# Binder substitutions against a bacterial HEPN domain-containing protein

The target was a bacterial HEPN domain-containing protein, possibly one domain of a longer chain. Its site combined hydrophobic helical surfaces with loops bearing polar and charged side chains, and the starting design was an 87-residue minibinder that met it mainly through two helices. Every structure and binding outcome below came from computation, not experiment.

Target sequence: MKPLDLIKTARRLAGPTSSRKPRQSDLKRAVSSAYYAMFHTLCQNCADCLIGTAGSARSAPAWRQAYRSVDHGYAKKQCGNKTVTPKFPKDIEDFANLFRTLQEERHLADYDPSSRFTRTETIEHIDAAETAIKDFRSAPISDRRAFAAWTAMQLRKS

Starting design: QLSPEEKAERSEEEFEAYKQAFKNAKEALKDLNEVLFANAETEEERKAARKENKENKKDFRESMREFYRVGKEDNDGFTDEQLAELR

Backbone model:
């Protein structure tokens, strides 16, 4: 799944500003799509850093195994670590902070029937996710490799 | 159904991919340790970073063992020689 394609999907679901009042179900799916755009960015980073990109003679099965190994809950825990995440460059730290926030918003959107989103709020989430993804992808490779290790390798704590 | 010779060739190709993944994971852990260490300013912070690096090294081996175990299952077994190289 290409992360920026999920951003396009999220924008379609939220609808243009001039459209009719959006349905809550569409806004909630848009928030969820924005979160998954960030999650798949993590998965792609982990698989590319640990296995290799398509331009190297990489094993597709090994790449898919690494891609699928990223866990939502573990990634949230690691992105929320206030001792470690500030040690990364700003673009990665900002990605981590937004990832945690959007995972919580996605949980409300998917599972809390009383949650409600406005179009404005939803578009702000989508815009933030797109910016965070693009900035993350432009971060130095050594920092992205470090972040792959931090978020994908099951590091035990206490 | 693949012949024994075809299976052996495929297994060697997949082993090289997993060997490269092991090298890449070591580089990623090295880069992580540099991030954790680079910002330690006090002796307390350096001690905490060293402790975390030590725990991360233990966890890295466990994670790679699990990744390797799953890959072994998918590849109809690596040879004992190949297994020794992944250490």
């Amino acid at each position: 799944m290409k992360p920026l394609d999920l951003i396009k999907t999220a924008r379609r679901l939220a609808g243009p500003t001039s459209s009719r009042k959006p349905r809550q179900s569409d806004l909630k799916r848009a928030v969820s799509s924005a979160y998954y755009a960030m999650f798949h960015t993590l998965c792609q980073n982990c698989a590319d850093c640990l296995i290799g990109t398509a331009g190297s003679a990489r094993s597709a099965p090994a790449w898919r195994q690494a891609y699928r190994s990223v866990d939502h809950g573990y990634a949230k825990k690691q992105c929320g670590n206030k001792t470690v995440t500030p040690k990364f460059p700003k673009d990665i730290e900002d990605f981590a902070n937004l990832f945690r926030t959007l995972q919580e918003e996605r949980h409300l959107a998917d599972y809390d029937p009383s949650s409600r989103f406005t179009r404005t709020e939803t578009i702000e989430h989508i815009d933030a996710a797109e910016t965070a993804i693009k900035d993350f992808r432009s971060a130095p490779i050594s920092d992205r490799r470090a972040f792959a290790a931090w978020t994908a390798m099951q590091l035990r704590k206490s | 159904q693949l012949s024994p010779e075809e299976k052996a060739e495929r297994s060697e190709e997949e082993f090289e991919a997993y060997k490269q993944a092991f090298k890449n994971a070591k580089e990623a852990l090295k880069d992580l340790n540099e991030v954790l260490f680079a910002n330690a300013e006090t002796e307390e912070e350096r001690k905490a970073a060293r402790k975390e690096n030590k725990e991360n090294k233990k966890d890295f081996r466990e994670s790679m063992r699990e990744f390797y175990r799953v890959g072994k299952e998918d590849n109809d077994g690596f040879t004992d020689e190949q297994l020794a190289e992944l250490r």

In the starting model, binder helix 1 ran from the target's A62 and Q65, past L50 and R145, to W150 and F88. Helix 2 lay against target residues 153 to 156 and reached back to I51 and Q65. This design was the first running best.

## Candidate 1: positions 14 and 28

Together, E to M at position 14 and A to Y at position 28 greatly weakened predicted binding. Binder E14 had only grazed the target's S59 and P61, while A28 had rested against target R145. The variant could not be placed reliably, so its contacts were unknown. A tyrosine ring may have been too bulky for alanine's space, but neither substitution was tested alone.

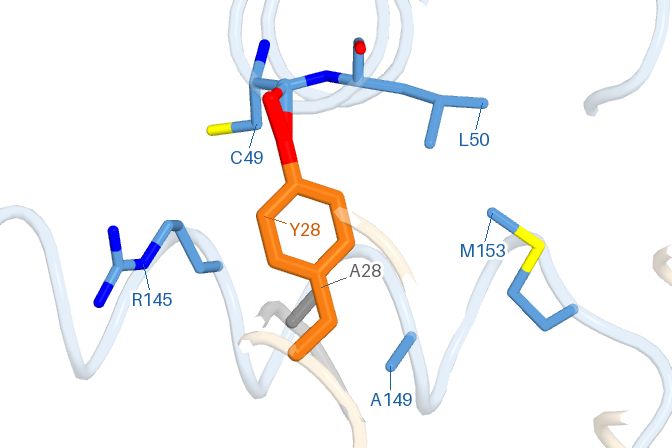
A to Y at position 28, with target C49, L50, R145, A149 and M153; close-ups show the old side chain in gray, the new in orange and target residues in blue. Here and below, any dashes link polar atoms that lie close in one sampled model; the description keeps to bonds found in a majority of the models.

## Candidate 2: position 63

S to A at position 63 was predicted to be roughly affinity-neutral. The serine, in binder helix 2, had hydrogen-bonded to the backbone of target Q154. Alanine lacks the hydroxyl and made no lasting contact, suggesting that this bond had contributed little.

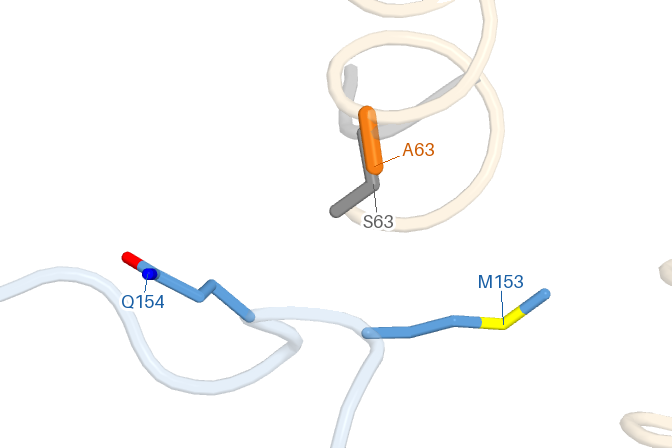
S to A at position 63, beside target M153 and Q154.

## Candidate 3: positions 21 and 28

With A to Q at position 21 and A to I at position 28, the modelled interaction was severely undermined. Binder Q21 packed against target I51, which alanine had only brushed. Binder I28 kept the contact with target R145 and added C49, L50 and A149. Elsewhere, binder Y18 lost its hydrogen bond to target Q65.

The larger side chains may have wedged helix 1 out of position despite touching more residues. Both candidates that enlarged position 28 fared badly, though each carried a second substitution.

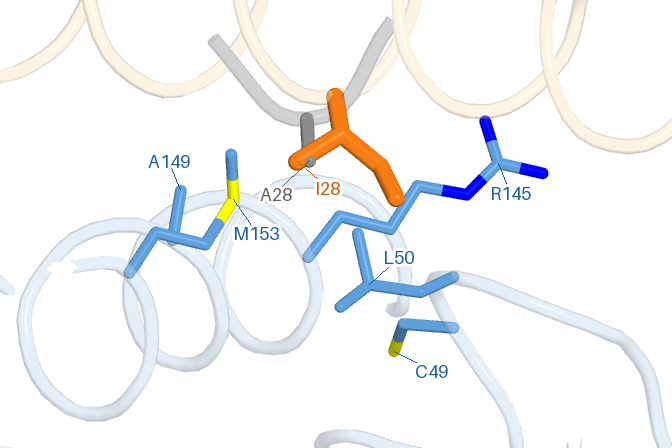
A to I at position 28, among target C49, L50, R145, A149 and M153.

## Candidate 4: position 62

Logged E to Y at position 62: predicted affinity was essentially maintained. Neither residue made steady contact with the target from this helix 2 position, which probably explained why trading a charge for an aromatic ring mattered so little.

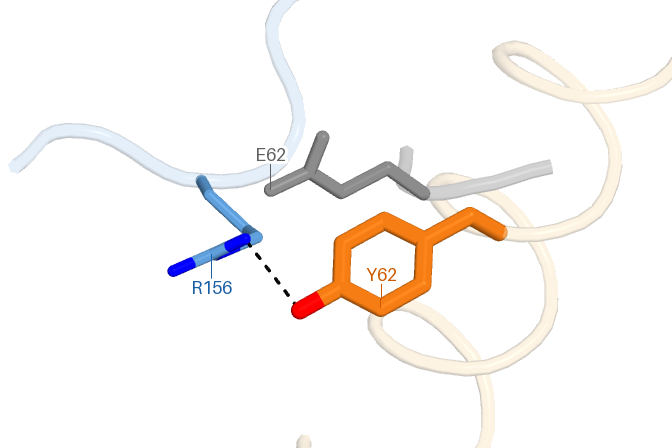
E to Y at position 62, with target R156.

## Candidate 5: positions 10 and 31

The variant with R to A at position 10 and D to E at position 31 performed worse than the running best in the predictions. Binder position 10 stayed clear of the target. Binder E31, like the aspartate, packed against target S142, R145 and A146 and formed a salt bridge with R145. These unchanged contacts did not explain the decline, and either substitution could have caused it.

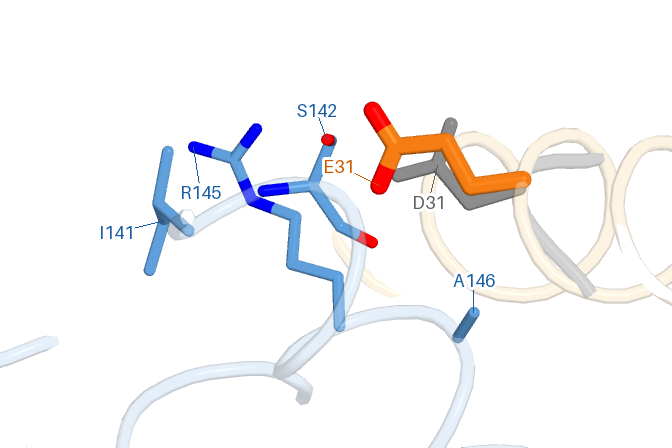
D to E at position 31, near target I141, S142, R145 and A146.

## Candidate 6: positions 39 and 67

Combining N to Q at position 39 with F to N at position 67 weakened predicted binding. In the loop after binder helix 1, N39 had packed against target K87 and hydrogen-bonded to its backbone; the longer glutamine did neither. Binder F67 had covered target I51, Q65 and A66, with a backbone hydrogen bond to Q65, whereas asparagine scarcely reached Q65.

Binder Y18 and S63 also lost their hydrogen bonds to the target, although A21 gained packing on target I51. Replacing a broad hydrophobic ring with a small amide was a plausible cause, but could not be separated from the loop substitution.

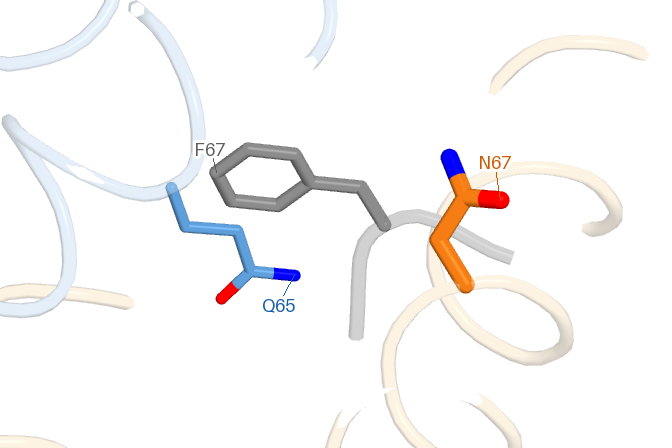
F to N at position 67, near target Q65, with the old binder superimposed on the new pose.

## Candidate 7: position 59

D to E at position 59 left computed binding about the same. The aspartate in binder helix 2 had touched target L155 and R156 and hydrogen-bonded to the R156 backbone. Glutamate retained only L155. Binder N56 lost its own contact with L155, while A21 gained one with target I51. The contacts near the target's C-terminus therefore seemed easy to give up.

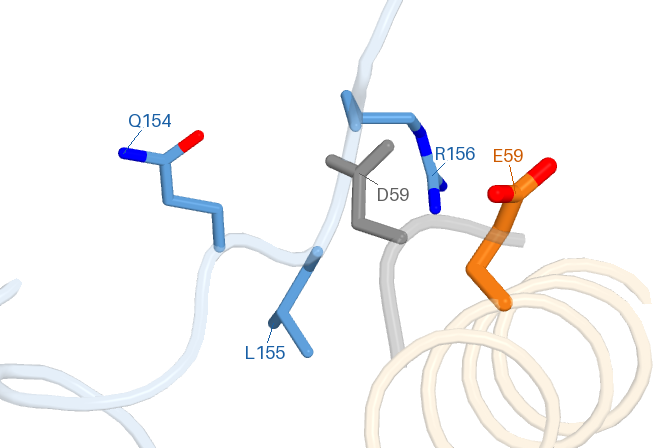
D to E at position 59, alongside target Q154, L155 and R156.

## Candidate 8: position 32

Owing to L to P at position 32, the predicted interaction was badly undermined. Binder L32 had nestled against the hydrophobic patch of target A146, A149 and W150, and the proline variant yielded no trustworthy binding arrangement. Proline cannot donate a backbone hydrogen bond, so it probably distorted helix 1 as well as removing leucine's packing.

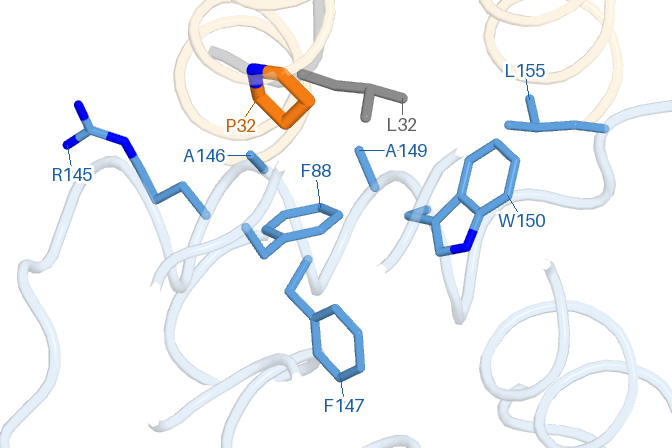
L to P at position 32, with the variant superimposed on the earlier pose beside target F88, R145, A146, F147, A149, W150 and L155.

## Candidate 9: position 63

Logged S to M at position 63: computed affinity was largely maintained. Methionine exchanged the hydrogen bond to target Q154 for packing against target M153. Binder A21 and F67 picked up target I51 and S69, respectively, while binder Y18 lost its bond to target Q65. Gains and losses may have balanced, and the serine hydroxyl again appeared dispensable.

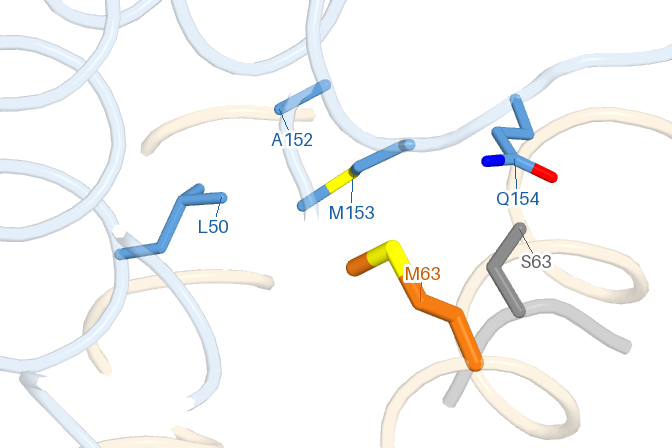
S to M at position 63, near target L50, A152, M153 and Q154.

## Candidate 10: positions 17 and 56

The variant with A to V at position 17 and N to V at position 56 was predicted to perform better than the running best. In helix 1, V17 packed against target S59, which alanine had hardly reached. In helix 2, V56 met target W150, whereas asparagine had leaned on L155. Binder E52 gained contact with target V84, and binder D59 left target L155.

Valine's nonpolar branches plausibly suited the tryptophan ring and filled a gap beside the serine, although the individual contributions were unresolved. Both substitutions were carried forward in the new running best.

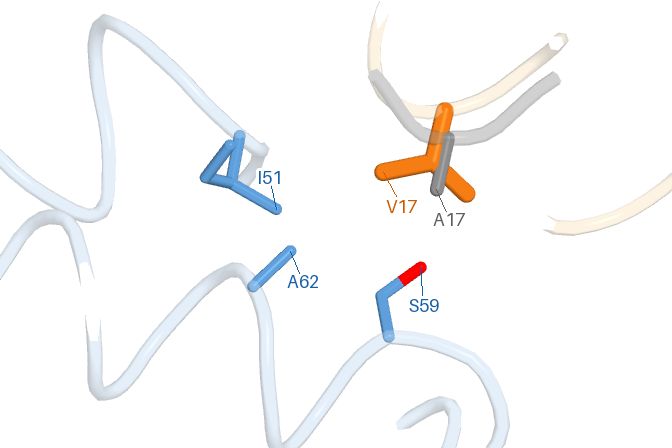
A to V at position 17, facing target I51, S59 and A62.

## Candidate 11: position 63

S to G at position 63 strengthened predicted binding. In the updated running best, binder S63 had packed against target Q154 and hydrogen-bonded to the backbone of M153, Q154 and L155. Glycine only skimmed M153 and L155, while binder E52 gained a hydrogen bond to target N81.

Having no side chain may have let the surfaces settle differently, but the local contacts did not account for the gain. Alanine and methionine, neutral here in the predictions, had been tested before the valines were added, so the comparison was imperfect. G63 was carried forward.

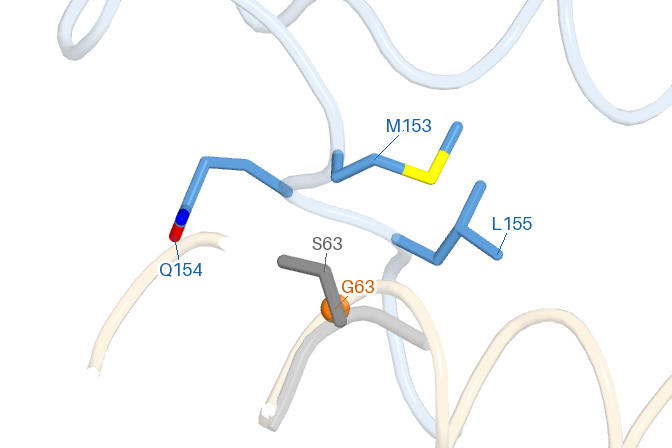
S to G at position 63, beside target M153, Q154 and L155.

## Candidate 12: positions 14 and 21

The pairing of E to Q at position 14 and A to G at position 21 was predicted to be affinity-reducing. Binder E14 had by now formed a hydrogen bond to target S59; glutamine bonded to the backbone of target R58 instead. Binder G21, like alanine, lay at the edge of contact with target L50 and I51, and binder D31 gained packing against target R145. The lost charge or glycine's tendency to loosen a helix could have been responsible.

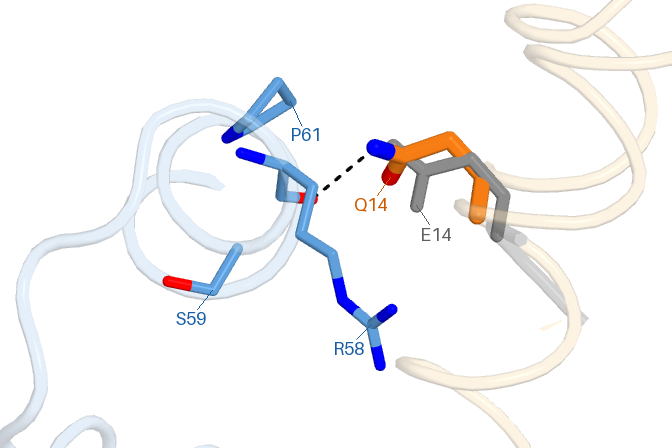
E to Q at position 14, near target R58, S59 and P61.

## Candidate 13: position 27

After E to Q at position 27, the modelled interaction was essentially undisturbed. Binder E27, in helix 1, had formed a salt bridge with target R145, and the neutral glutamine simply packed against it. Binder D31 also paired with that arginine, perhaps making a second acid unnecessary.

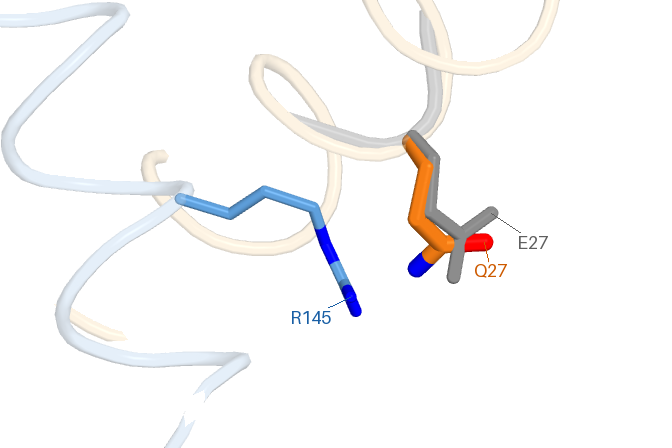
E to Q at position 27, against target R145.

## Candidate 14: position 13

Logged E to Q at position 13: predicted affinity held about level. Early in binder helix 1, the glutamate had made only glancing contact with target R58, and glutamine made no persistent contact. The opposite charges had probably been too loosely associated to matter.

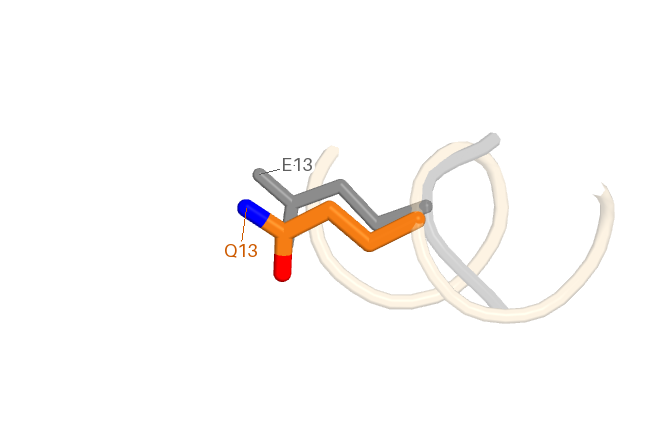
E to Q at position 13, with no target residue near enough to draw.

## Candidate 15: positions 19 and 27

With K to I at position 19 and E to Q at position 27, the variant was computed to perform on par with the running best. Binder position 19 did not engage the target in either form, and Q27 again replaced the salt bridge to target R145 with packing. Binder E13 and D31 gained packing against target R58 and R145, respectively. The result supported the inference that position 27 did not need its charge.

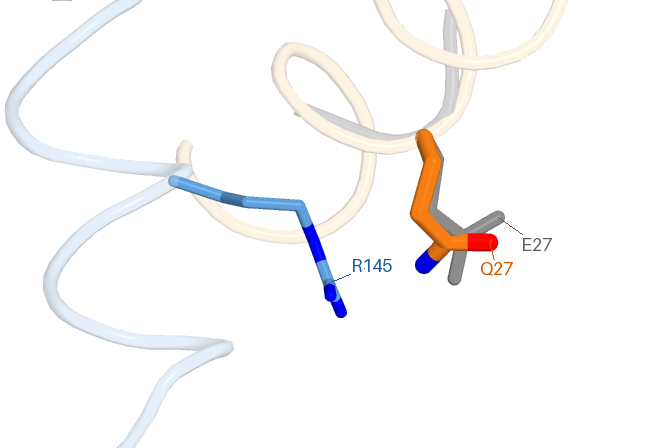
E to Q at position 27 in this double variant, with target R145.

## Candidate 16: position 59

D to N at position 59 left predicted binding virtually unchanged. In the running best, binder D59 had packed against target Y74 and hydrogen-bonded to it. Asparagine preserved both contacts and added a bond to the backbone of target M153. Together with the earlier glutamate result, this suggested that the position tolerated several polar side chains.

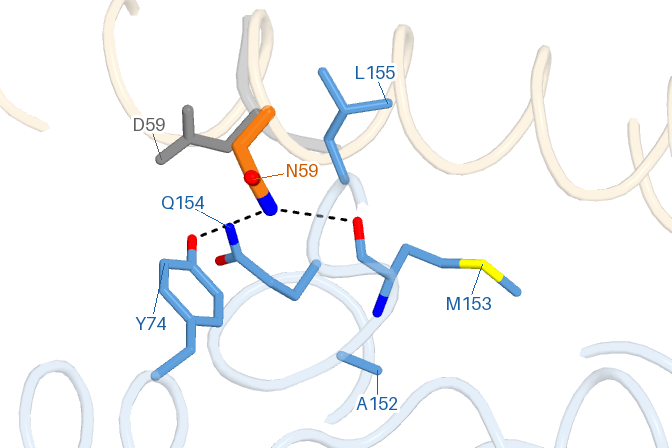
D to N at position 59, near target Y74, A152, M153, Q154 and L155.

## The final design

Candidate 11 was the overall best, carrying A to V at position 17, N to V at position 56 and S to G at position 63. Its interface was modelled with confidence, and its predicted binding was far better than the starting design's.

Final design: QLSPEEKAERSEEEFEVYKQAFKNAKEALKDLNEVLFANAETEEERKAARKENKEVKKDFREGMREFYRVGKEDNDGFTDEQLAELR

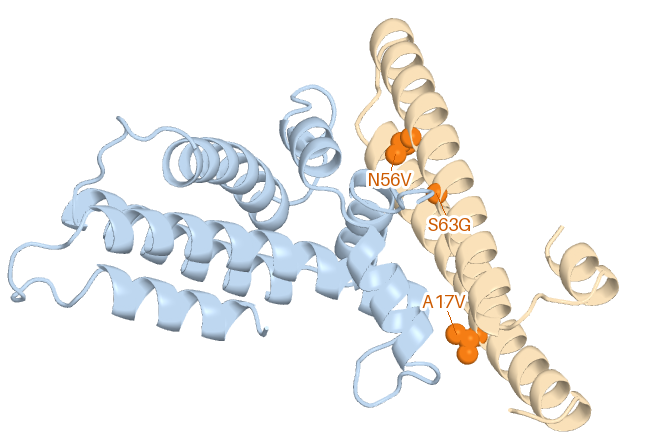
The final complex, with the target in pale blue, the binder in pale orange and side chains that differ from the start as orange spheres.

## What the target wanted from a binder

The predictions favored a hydrophobic center, with binder L32 on target A146, A149 and W150, and binder F67 on target I51, Q65, A66 and M153. They also favored valines at binder positions 17 and 56, tested only together, and glycine at 63. Binder V35 and L36 covered target F88 and V84, and binder F60 and M64 met target M153, though none of these four was varied.

Around that center, the final model paired binder E14 with target S59, Y18 with Q65, N24 with the L50 backbone, D31 with R145, E52 with N81 and D59 with Y74. Side chains able to form hydrogen bonds or salt bridges suited these spots, although charge appeared optional at binder positions 13, 27 and 59.

The clearest thing to avoid was proline at binder position 32. On evidence from paired substitutions only, the predictions also favored keeping alanine at 21 and 28, glutamate at 14 and aspartate at 31, and avoiding a small polar residue at 67.